# Interface edits in a nanobody against a Bacteroides DUF4412 protein

The site on this DUF4412 domain-containing protein from Bacteroides poses a mixed chemical problem. A binder must cover nonpolar helical surface, pair with the backbone of a strand, and accommodate both positive and negative side chains nearby.

Target sequence: MKKLLLLLAITFSLGVSAQEQEPASKSKTIAFLSKDGSLLKKEFYDIEGGKVNGVGFQNIIITDEKTKEKVGALRISTSYYSSALKNSETFIGTLDYDELDACIKSLEYMNDNIIRKIPETYTECEYSSRDGIRMNVFWSSKRKWAFMIQTKSYTNRSTQYLDITSLPVVIINLKNAQVQLKETLAIQPK

Starting nanobody (VHH, 124 residues): QVQLVESGGGLVQAGGSLKVSCAASGRTFSDDYVAWFRQAPGKEREFVSGISLAGNPLYADSVKGRFTISRDNTKNTVSLQMDSLKPEDTAVYYCAADDDGLLITSNPDSFDYWGQGTQVTVSS

Predicted structure:
């Protein structure tokens, strides 16, 4: 009783905010989106081949109409279908433009090196973005490499599991996204 | 070692023109968002102009129509042509760079690389 009351007092003074509060996103794009009182124009651009087994890839250009500040980024989407509720929920993660090169190189390293060996013990290799997107290769219980993309950290429903053959396809999508972002902004200088 | 070096500052009469340039070493500007900030004595540093990797410019309202930002990726430089200068334009002008070349912003906290500045003085 007294020890429980002390624990409740400590946790209450620290706040239930320690209840697994997600850290604020370190994404430059999310910071841009979070400005109070801004008037934002959002332009969405499809990417050729931009859907890979339920994972969507789509570029976005966001303009603050008052300041004319802009940001270009990649949206990655995953969906969760609940058979119990007969509905879907879509999760969006954002990959900042300056993260694309490192993400591509990380996935290329996974594809060219990590998955080419049978590991001695359970092994996974993870790329994490500033917005909390995770892209992992892992040695599955079926004794083969598997691939997954999670668009929202701490949210298992945002995870899409993929065949390892999707890894090179995702790499191509990321490269196409990078080129399209550059070209879209070059065409529309103002 | 990344260095941004501004040049072209000086003293000019009101209504005159001046061009400041920023050269980078240890880093290529071609994928950067590059901006000019200025700071007058006793004031906070303020945004002047920026240019995306694709050449899209952004200008502060106080300089729009008088200043022109440009980039030359073959020379690894960004320049600010300043026309119709006013005494209020007197400041140290700083070059800044951010490696997200498509984040076109006036927020100084977005920039990781800064030059040491060049003095621009506009006499009455």
């Amino acid at each position: 009783m007294k020890k429980l009351l002390l624990l409740l007092a400590i946790t209450f003074s620290l706040g239930v905010s320690a209840q697994e509060q997600e850290p604020a996103s370190k994404s430059k794009t999310i910071a841009f989106l979070s400005k109070d009182g801004s008037l934002l124009k959002k332009e969405f651009y499809d990417i050729e081949g931009g859907k890979v087994n339920g994972v969507g890839f789509q570029n976005i250009i966001i303009t603050d109409e008052k300041t004319k500040e802009k940001v270009g980024a990649l949206r990655i989407s995953t969906s969760y279908y609940s058979s119990a509720l007969k509905n879907s929920e879509t999760f969006i993660g954002t990959l900042d433009y300056d993260e694309l090169d490192a993400c591509i190189k990380s996935l290329e390293y996974m594809n060219d090196n990590i998955i080419r060996k049978i590991p001695e013990t359970y092994t996974e290799c993870e790329y994490s973005s500033r917005d909390g997107i995770r892209m992992n290769v892992f040695w599955s219980s079926k004794r083969k490499w598997a691939f997954m993309i999670q668009t929202k950290s701490y949210t298992n429903r945002s995870t899409q599991y993929l065949d390892i053959t999707s890894l090179p396809v995702v790499i191509i999508n990321l490269k196409n996204a990078q080129v399209q972002l550059k070209e879209t902004l070059a065409i529309q200088p103002k | 070692q990344v260095q941004l070096v501004e040049s072209g500052g000086g003293l000019v009469q009101a209504g005159g023109s001046l061009k400041v340039s920023c050269a980078a070493s240890g880093r290529t500007f071609s994928d950067d968002y590059v901006a000019w900030f200025r700071q007058a004595p006793g004031k906070e540093r303020e945004f002047v102009s920026g240019i995306s990797l694709a050449g899209n410019p952004l200008y502060a309202d106080s300089v729009k129509g008088r200043f022109t930002i440009s980039r030359d990726n073959t020379k690894n430089t960004v320049s600010l042509q300043m026309d119709s200068l006013k005494p209020e334009d007197t400041a140290v002008y700083y070059c800044a760079a951010d490696d997200d070349g498509l984040l076109i912003t006036s927020n100084p906290d977005s920039f990781d690389y800064w030059g040491q500045g060049t003095q621009v003085t506009v006499s009455s």

The nanobody engages mainly through its CDR2 and CDR3 loops, and numbering is sequential along each chain. All structures and binding outcomes are computed, and none has been measured. Each mutant is compared with the reference, the best design up to that point.

## L102D + T105Y

In CDR3, Leu102 lies against target Tyr97, Leu181 and Leu185 and pairs its backbone with target Gly72, while Thr105 hydrogen-bonds to target Glu69. The predicted result is a large loss in affinity. No reliable bound pose emerges. Placing a carboxylate on a nonpolar patch is a likely cost, although the tyrosine may contribute.

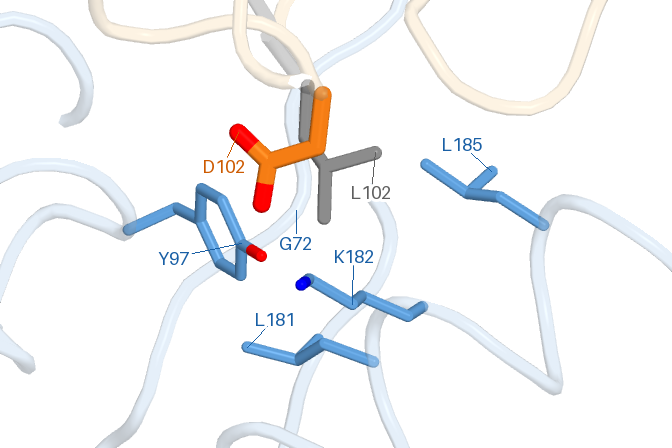
L102D overlaid on the reference pose near target Tyr97, Leu181 and Leu185, with the old side chain gray, the new one orange and target residues blue. The close-ups each come from a single predicted structure, whose polar contacts are dashed; a bond that most other predictions lack is treated as absent in the text.

## G55W

Gly55 in CDR2 has no steady contact with the target. The tryptophan mutant is modelled as a severely impaired binder, with no dependable placement. The indole may not fit the interface as it stands, or the loop may need the flexibility of glycine in this setting.

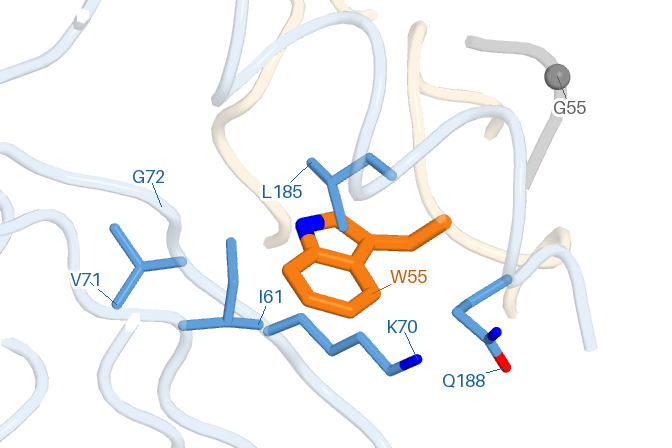
G55W on the reference pose, near target Ile61, Lys70 and Leu185.

## L53F

Leu53 in CDR2 rests on target Tyr97. In the model, L53F seems to diminish affinity sharply. The pose becomes uncertain, so contacts offer no explanation, though the larger ring may be hard to seat among its present neighbors.

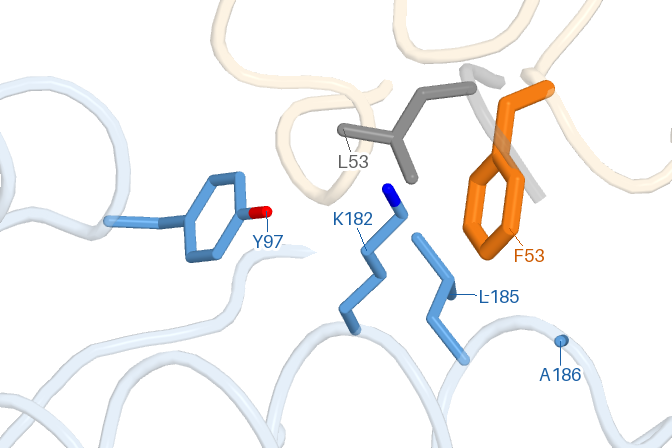
L53F with target Tyr97, Lys182, Leu185 and Ala186.

## N56Q + D98Y

Asn56 in CDR2 hydrogen-bonds to the backbone of target Gln188, and Asp98 in CDR3 forms a salt bridge with target Lys28. Introducing both edits greatly decreases predicted affinity and leaves the complex ill defined. Tyrosine cannot keep the salt bridge, and the longer glutamine may misplace its amide, so either could be responsible.

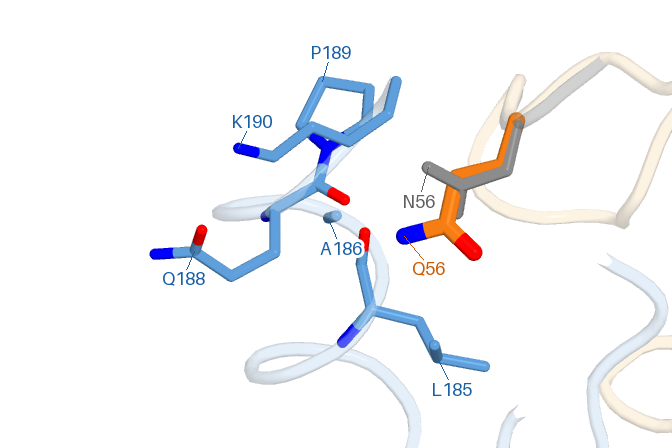
N56Q on the reference pose, near target Ala186, Gln188 and Pro189.

## G55W + L102M

Tryptophan again replaces the noncontacting Gly55, while methionine replaces Leu102 on target Tyr97, Leu181 and Leu185. The pair is computed to stabilize binding, and this mutant becomes the reference.

The pose shifts, and Trp55 covers target Ile61, Lys70, Leu185 and Ala186. Met102 keeps the backbone bond to target Gly72 and touches target Tyr97, Leu181 and Lys182. Binder Ala54 gains a backbone bond to target Ile187, while binder Asp99 loses its salt bridge to target Lys28. Because G55W alone is unfavorable, the flexible methionine plausibly permits a pose that accommodates the indole. The effect of L102M alone is unknown.

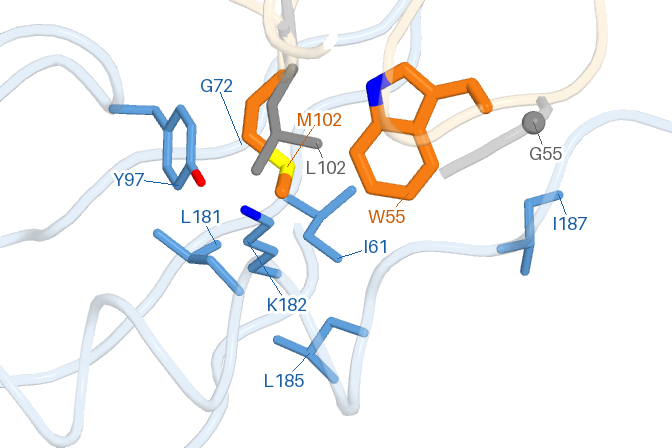
G55W + L102M with target Ile61, Tyr97, Leu181 and Leu185.

## L53F

In the new reference, binder Leu53 touches target Lys182 as well as Tyr97. The prediction for L53F here is a gain in affinity, and the edit is carried forward.

Phe53 keeps both partners, although binder Ala54, Asn56 and Met102 each lose some packing. The ring probably offers more surface to the tyrosine and the lysine's aliphatic stem. The same edit is strongly unfavorable in the starting design, which suggests that the shifted pose makes room for it.

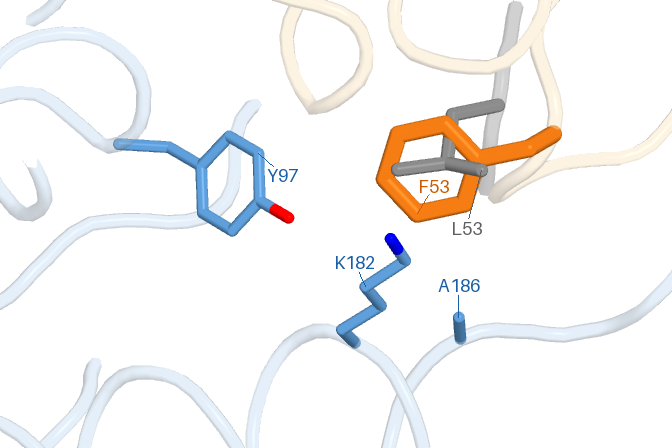
L53F with target Tyr97, Lys182 and Ala186.

## F53E + I104Y

Binder Phe53 sits against target Tyr97 and Lys182, and Ile104 in CDR3 lies along target Lys70, pairing with its backbone. This mutant is predicted to be a much poorer binder and has no settled pose. Glutamate likely forfeits nonpolar packing, while tyrosine may crowd the strand pairing.

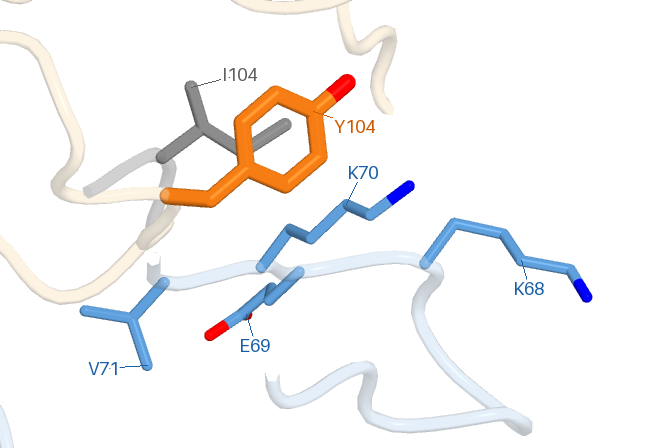
I104Y on the reference pose, near target Glu69, Lys70 and Val71.

## L103E + S106P

In CDR3, Leu103 contacts target Lys28, Phe32 and Val71, and Ser106 bonds to target Glu69 through both backbone and side chain. The edits appear to diminish modelled affinity greatly, and no trustworthy pose remains. Glutamate brings charge to a largely nonpolar contact, and proline has neither an amide hydrogen nor a hydroxyl. Either could explain the loss.

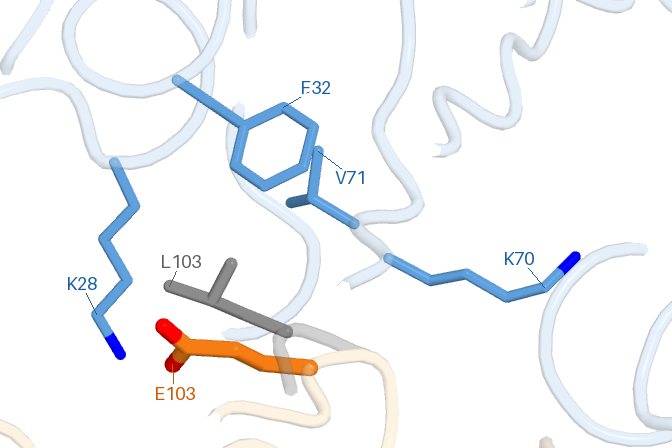
L103E with target Lys28, Phe32 and Val71.

## F53S + A54S

In CDR2, Phe53 covers target Tyr97 and Lys182, and Ala54 shares a backbone bond with target Ile187. Introducing two serines markedly lowers predicted affinity, leaving the binder's position uncertain. Loss of the aromatic surface is a plausible cause, but it is not tested separately.

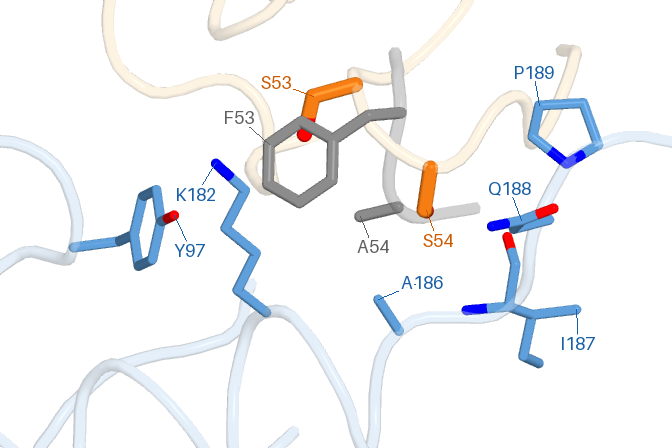
F53S + A54S on the reference pose, near target Tyr97, Lys182 and Ile187.

## L58Y + T105N

Leu58 in CDR2 leans on target Lys68, and binder Thr105 hydrogen-bonds to the adjacent target Glu69. The change is computed to be strongly destabilizing for binding, with no clear pose. Both new side chains could in principle make similar contacts, so the cause is unresolved.

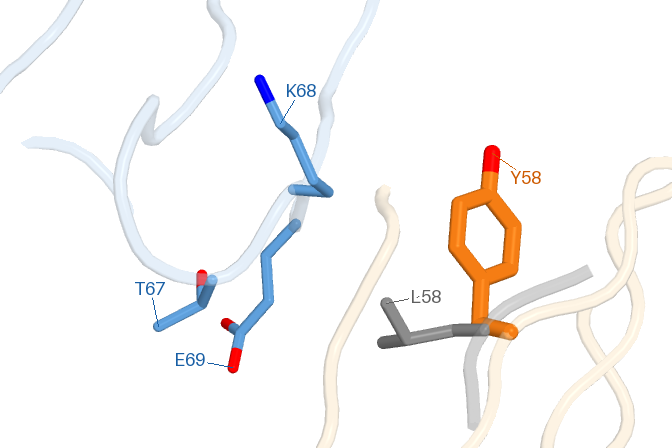
L58Y on the reference pose, near target Thr67, Lys68 and Glu69.

## D98E + S106R

Binder Asp98 bridges to target Lys28 but lies near the like-charged target Asp98, and binder Ser106 bonds to target Glu69. The expected result is a gain in affinity, and both edits join the reference.

Glu98 keeps the salt bridge and adds packing against target Lys28, though the like charge remains close. Arg106 gives up serine's side-chain bond to target Glu69 but retains the backbone one, lies against target Thr67 and Glu69, and bonds to the Thr67 backbone. In CDR2, Trp55 gains a bond to the backbone of target Leu185 as Ala54 loses its bond to target Ile187. Longer reach may help at either edited position.

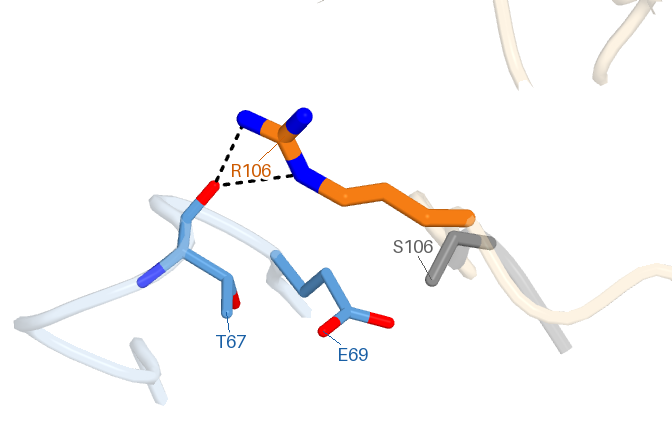
S106R with target Thr67 and Glu69.

## I104H + T105K

Binder Ile104 and Thr105 hold the target strand at Lys70 and Glu69, respectively. The mutant is modelled as a greatly weakened binder that cannot be placed reliably. Histidine may pack less well than isoleucine, and lysine, despite complementing the glutamate's charge, may be too long to replace threonine's hydrogen bond.

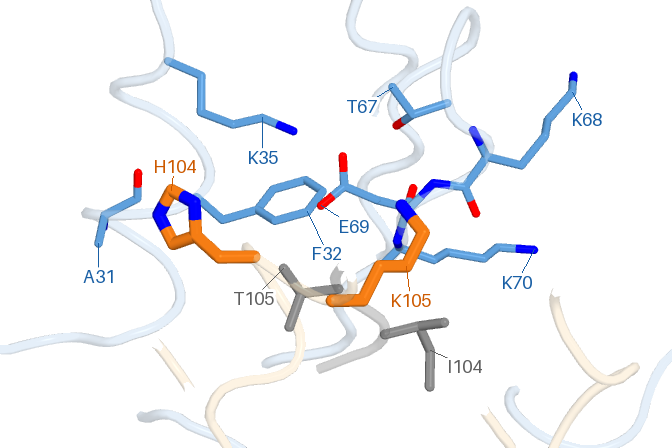
I104H + T105K on the reference pose, near target Lys68, Glu69 and Lys70.

## M102I + D112G

In CDR3, Met102 now contacts target Gly72, Tyr97, Leu181 and Ala186, whereas Asp112 only grazes target Lys28. The pair seems to cut predicted affinity steeply, and no convincing complex forms. The β-branched isoleucine may fit poorly where the backbones pair, although glycine could also loosen the loop.

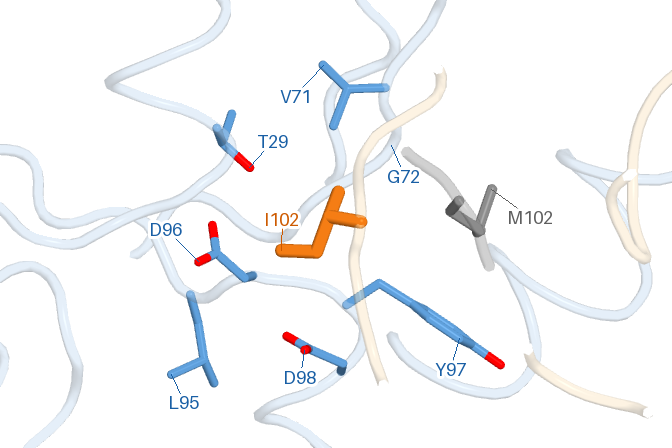
M102I on the reference pose, near target Val71, Gly72 and Tyr97.

## D99N + I104K

Asp99 in CDR3 lies near the like-charged target Asp98, and binder Ile104 runs alongside target Lys70. Introducing these edits greatly decreases computed affinity, and the pose is unresolved. Any relief from removing the acid may be outweighed by placing one lysine beside another.

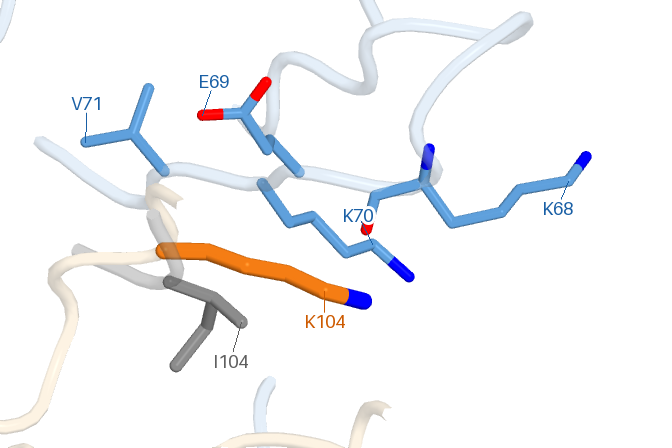
I104K on the reference pose, near target Lys68, Glu69 and Lys70.

## F53Y + W55G

Binder Phe53 touches target Tyr97, Lys182 and Ala186, while binder Trp55 spans target Ile61, Lys70, Val71 and Ala186. The change is predicted to be strongly destabilizing for binding.

Gly55 makes no lasting contact. Tyr53 leaves target Tyr97, lies against target Lys182, Leu185 and Ala186, and bonds to the backbones of Lys182 and Ala186. The new hydrogen bonds apparently do not repay the lost aromatic packing, but this mutant does not separate the two edits.

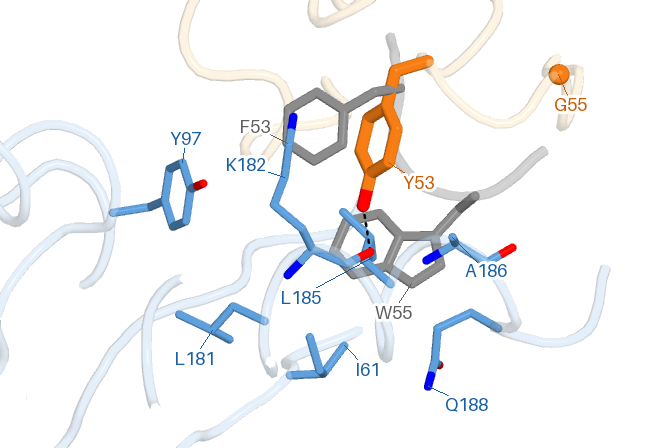
F53Y + W55G with target Ile61, Tyr97, Lys182 and Ala186.

## F53Y

This edit adds only a hydroxyl to binder Phe53, which rests on target Tyr97, Lys182 and Ala186. The model points to a large loss in affinity and finds no secure pose. With Trp55 present, the hydroxyl may lack room or a bonding partner. The preceding loss therefore cannot be assigned to removal of the tryptophan alone.

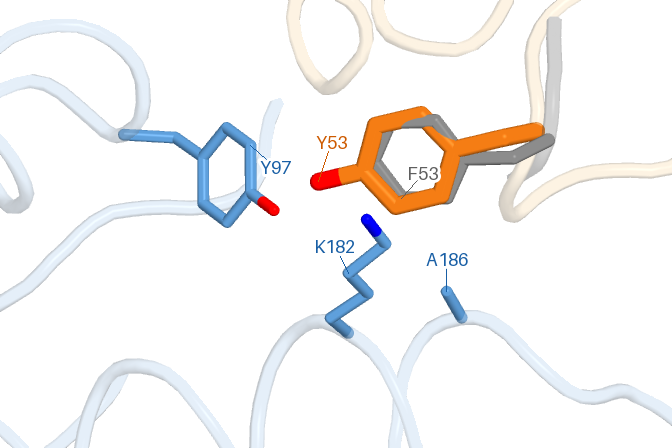
F53Y on the reference pose, near target Tyr97, Lys182 and Ala186.

## D100S + R106K

Asp100 in CDR3 touches target Tyr97 and Asp98, bonding to the latter's backbone despite their like charges. Binder Arg106 engages target Thr67 and Glu69. The mutant is predicted to be a heavily impaired binder.

Ser100 still touches target Asp98 but loses the hydrogen bond and the Tyr97 contact. Lys106 keeps both of arginine's hydrogen bonds but no longer packs against target Thr67. These losses apparently outweigh a new salt bridge from binder Asp112 to target Lys28 and contact between binder Leu103 and target Phe32, though they only partly explain so large a drop.

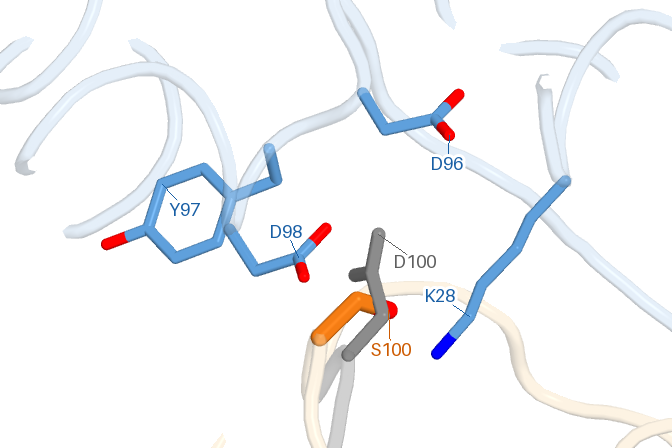
D100S with target Lys28, Asp96, Tyr97 and Asp98.

## G55W + L102M + L53F + D98E + S106R

The best design carries these five edits. It has a confidently modelled interface and is predicted to bind far better than the starting nanobody.

Final sequence: QVQLVESGGGLVQAGGSLKVSCAASGRTFSDDYVAWFRQAPGKEREFVSGISFAWNPLYADSVKGRFTISRDNTKNTVSLQMDSLKPEDTAVYYCAAEDDGMLITRNPDSFDYWGQGTQVTVSS

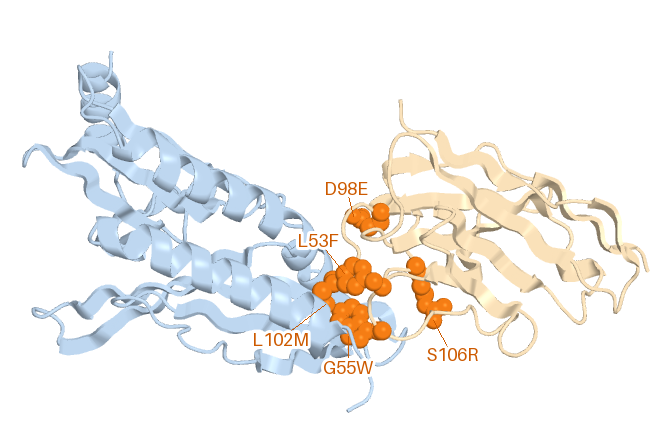
The final complex, with the target pale blue, the binder pale orange and side chains that differ from the start as orange spheres.

The predictions favor a binder with a nonpolar center: phenylalanine at 53 against target Tyr97 and Lys182, tryptophan at 55 over target Ile61 and Val71, and flexible methionine at 102 beside target Leu181. These choices are coupled, since Trp55 is favorable only alongside Met102, and Phe53 only once both are present.

Along the target strand, the favored binder pairs the backbones of positions 102 and 104 with target Gly72 and Lys70. It keeps aliphatic side chains at 58, 103 and 104 and threonine at 105 for target Glu69. At the rim, it offers Asp31 to target Lys182, Glu98 to target Lys28, Asp100 to the backbone of target Asp98, and Arg106 to target Thr67. Support for these positions comes from contacts and paired edits, so their separate contributions are uncertain.

The predictions disfavor an added hydroxyl on Phe53 and, less directly, other polar residues at 53, charge at 102 to 104, β-branching at 102 and proline at 106.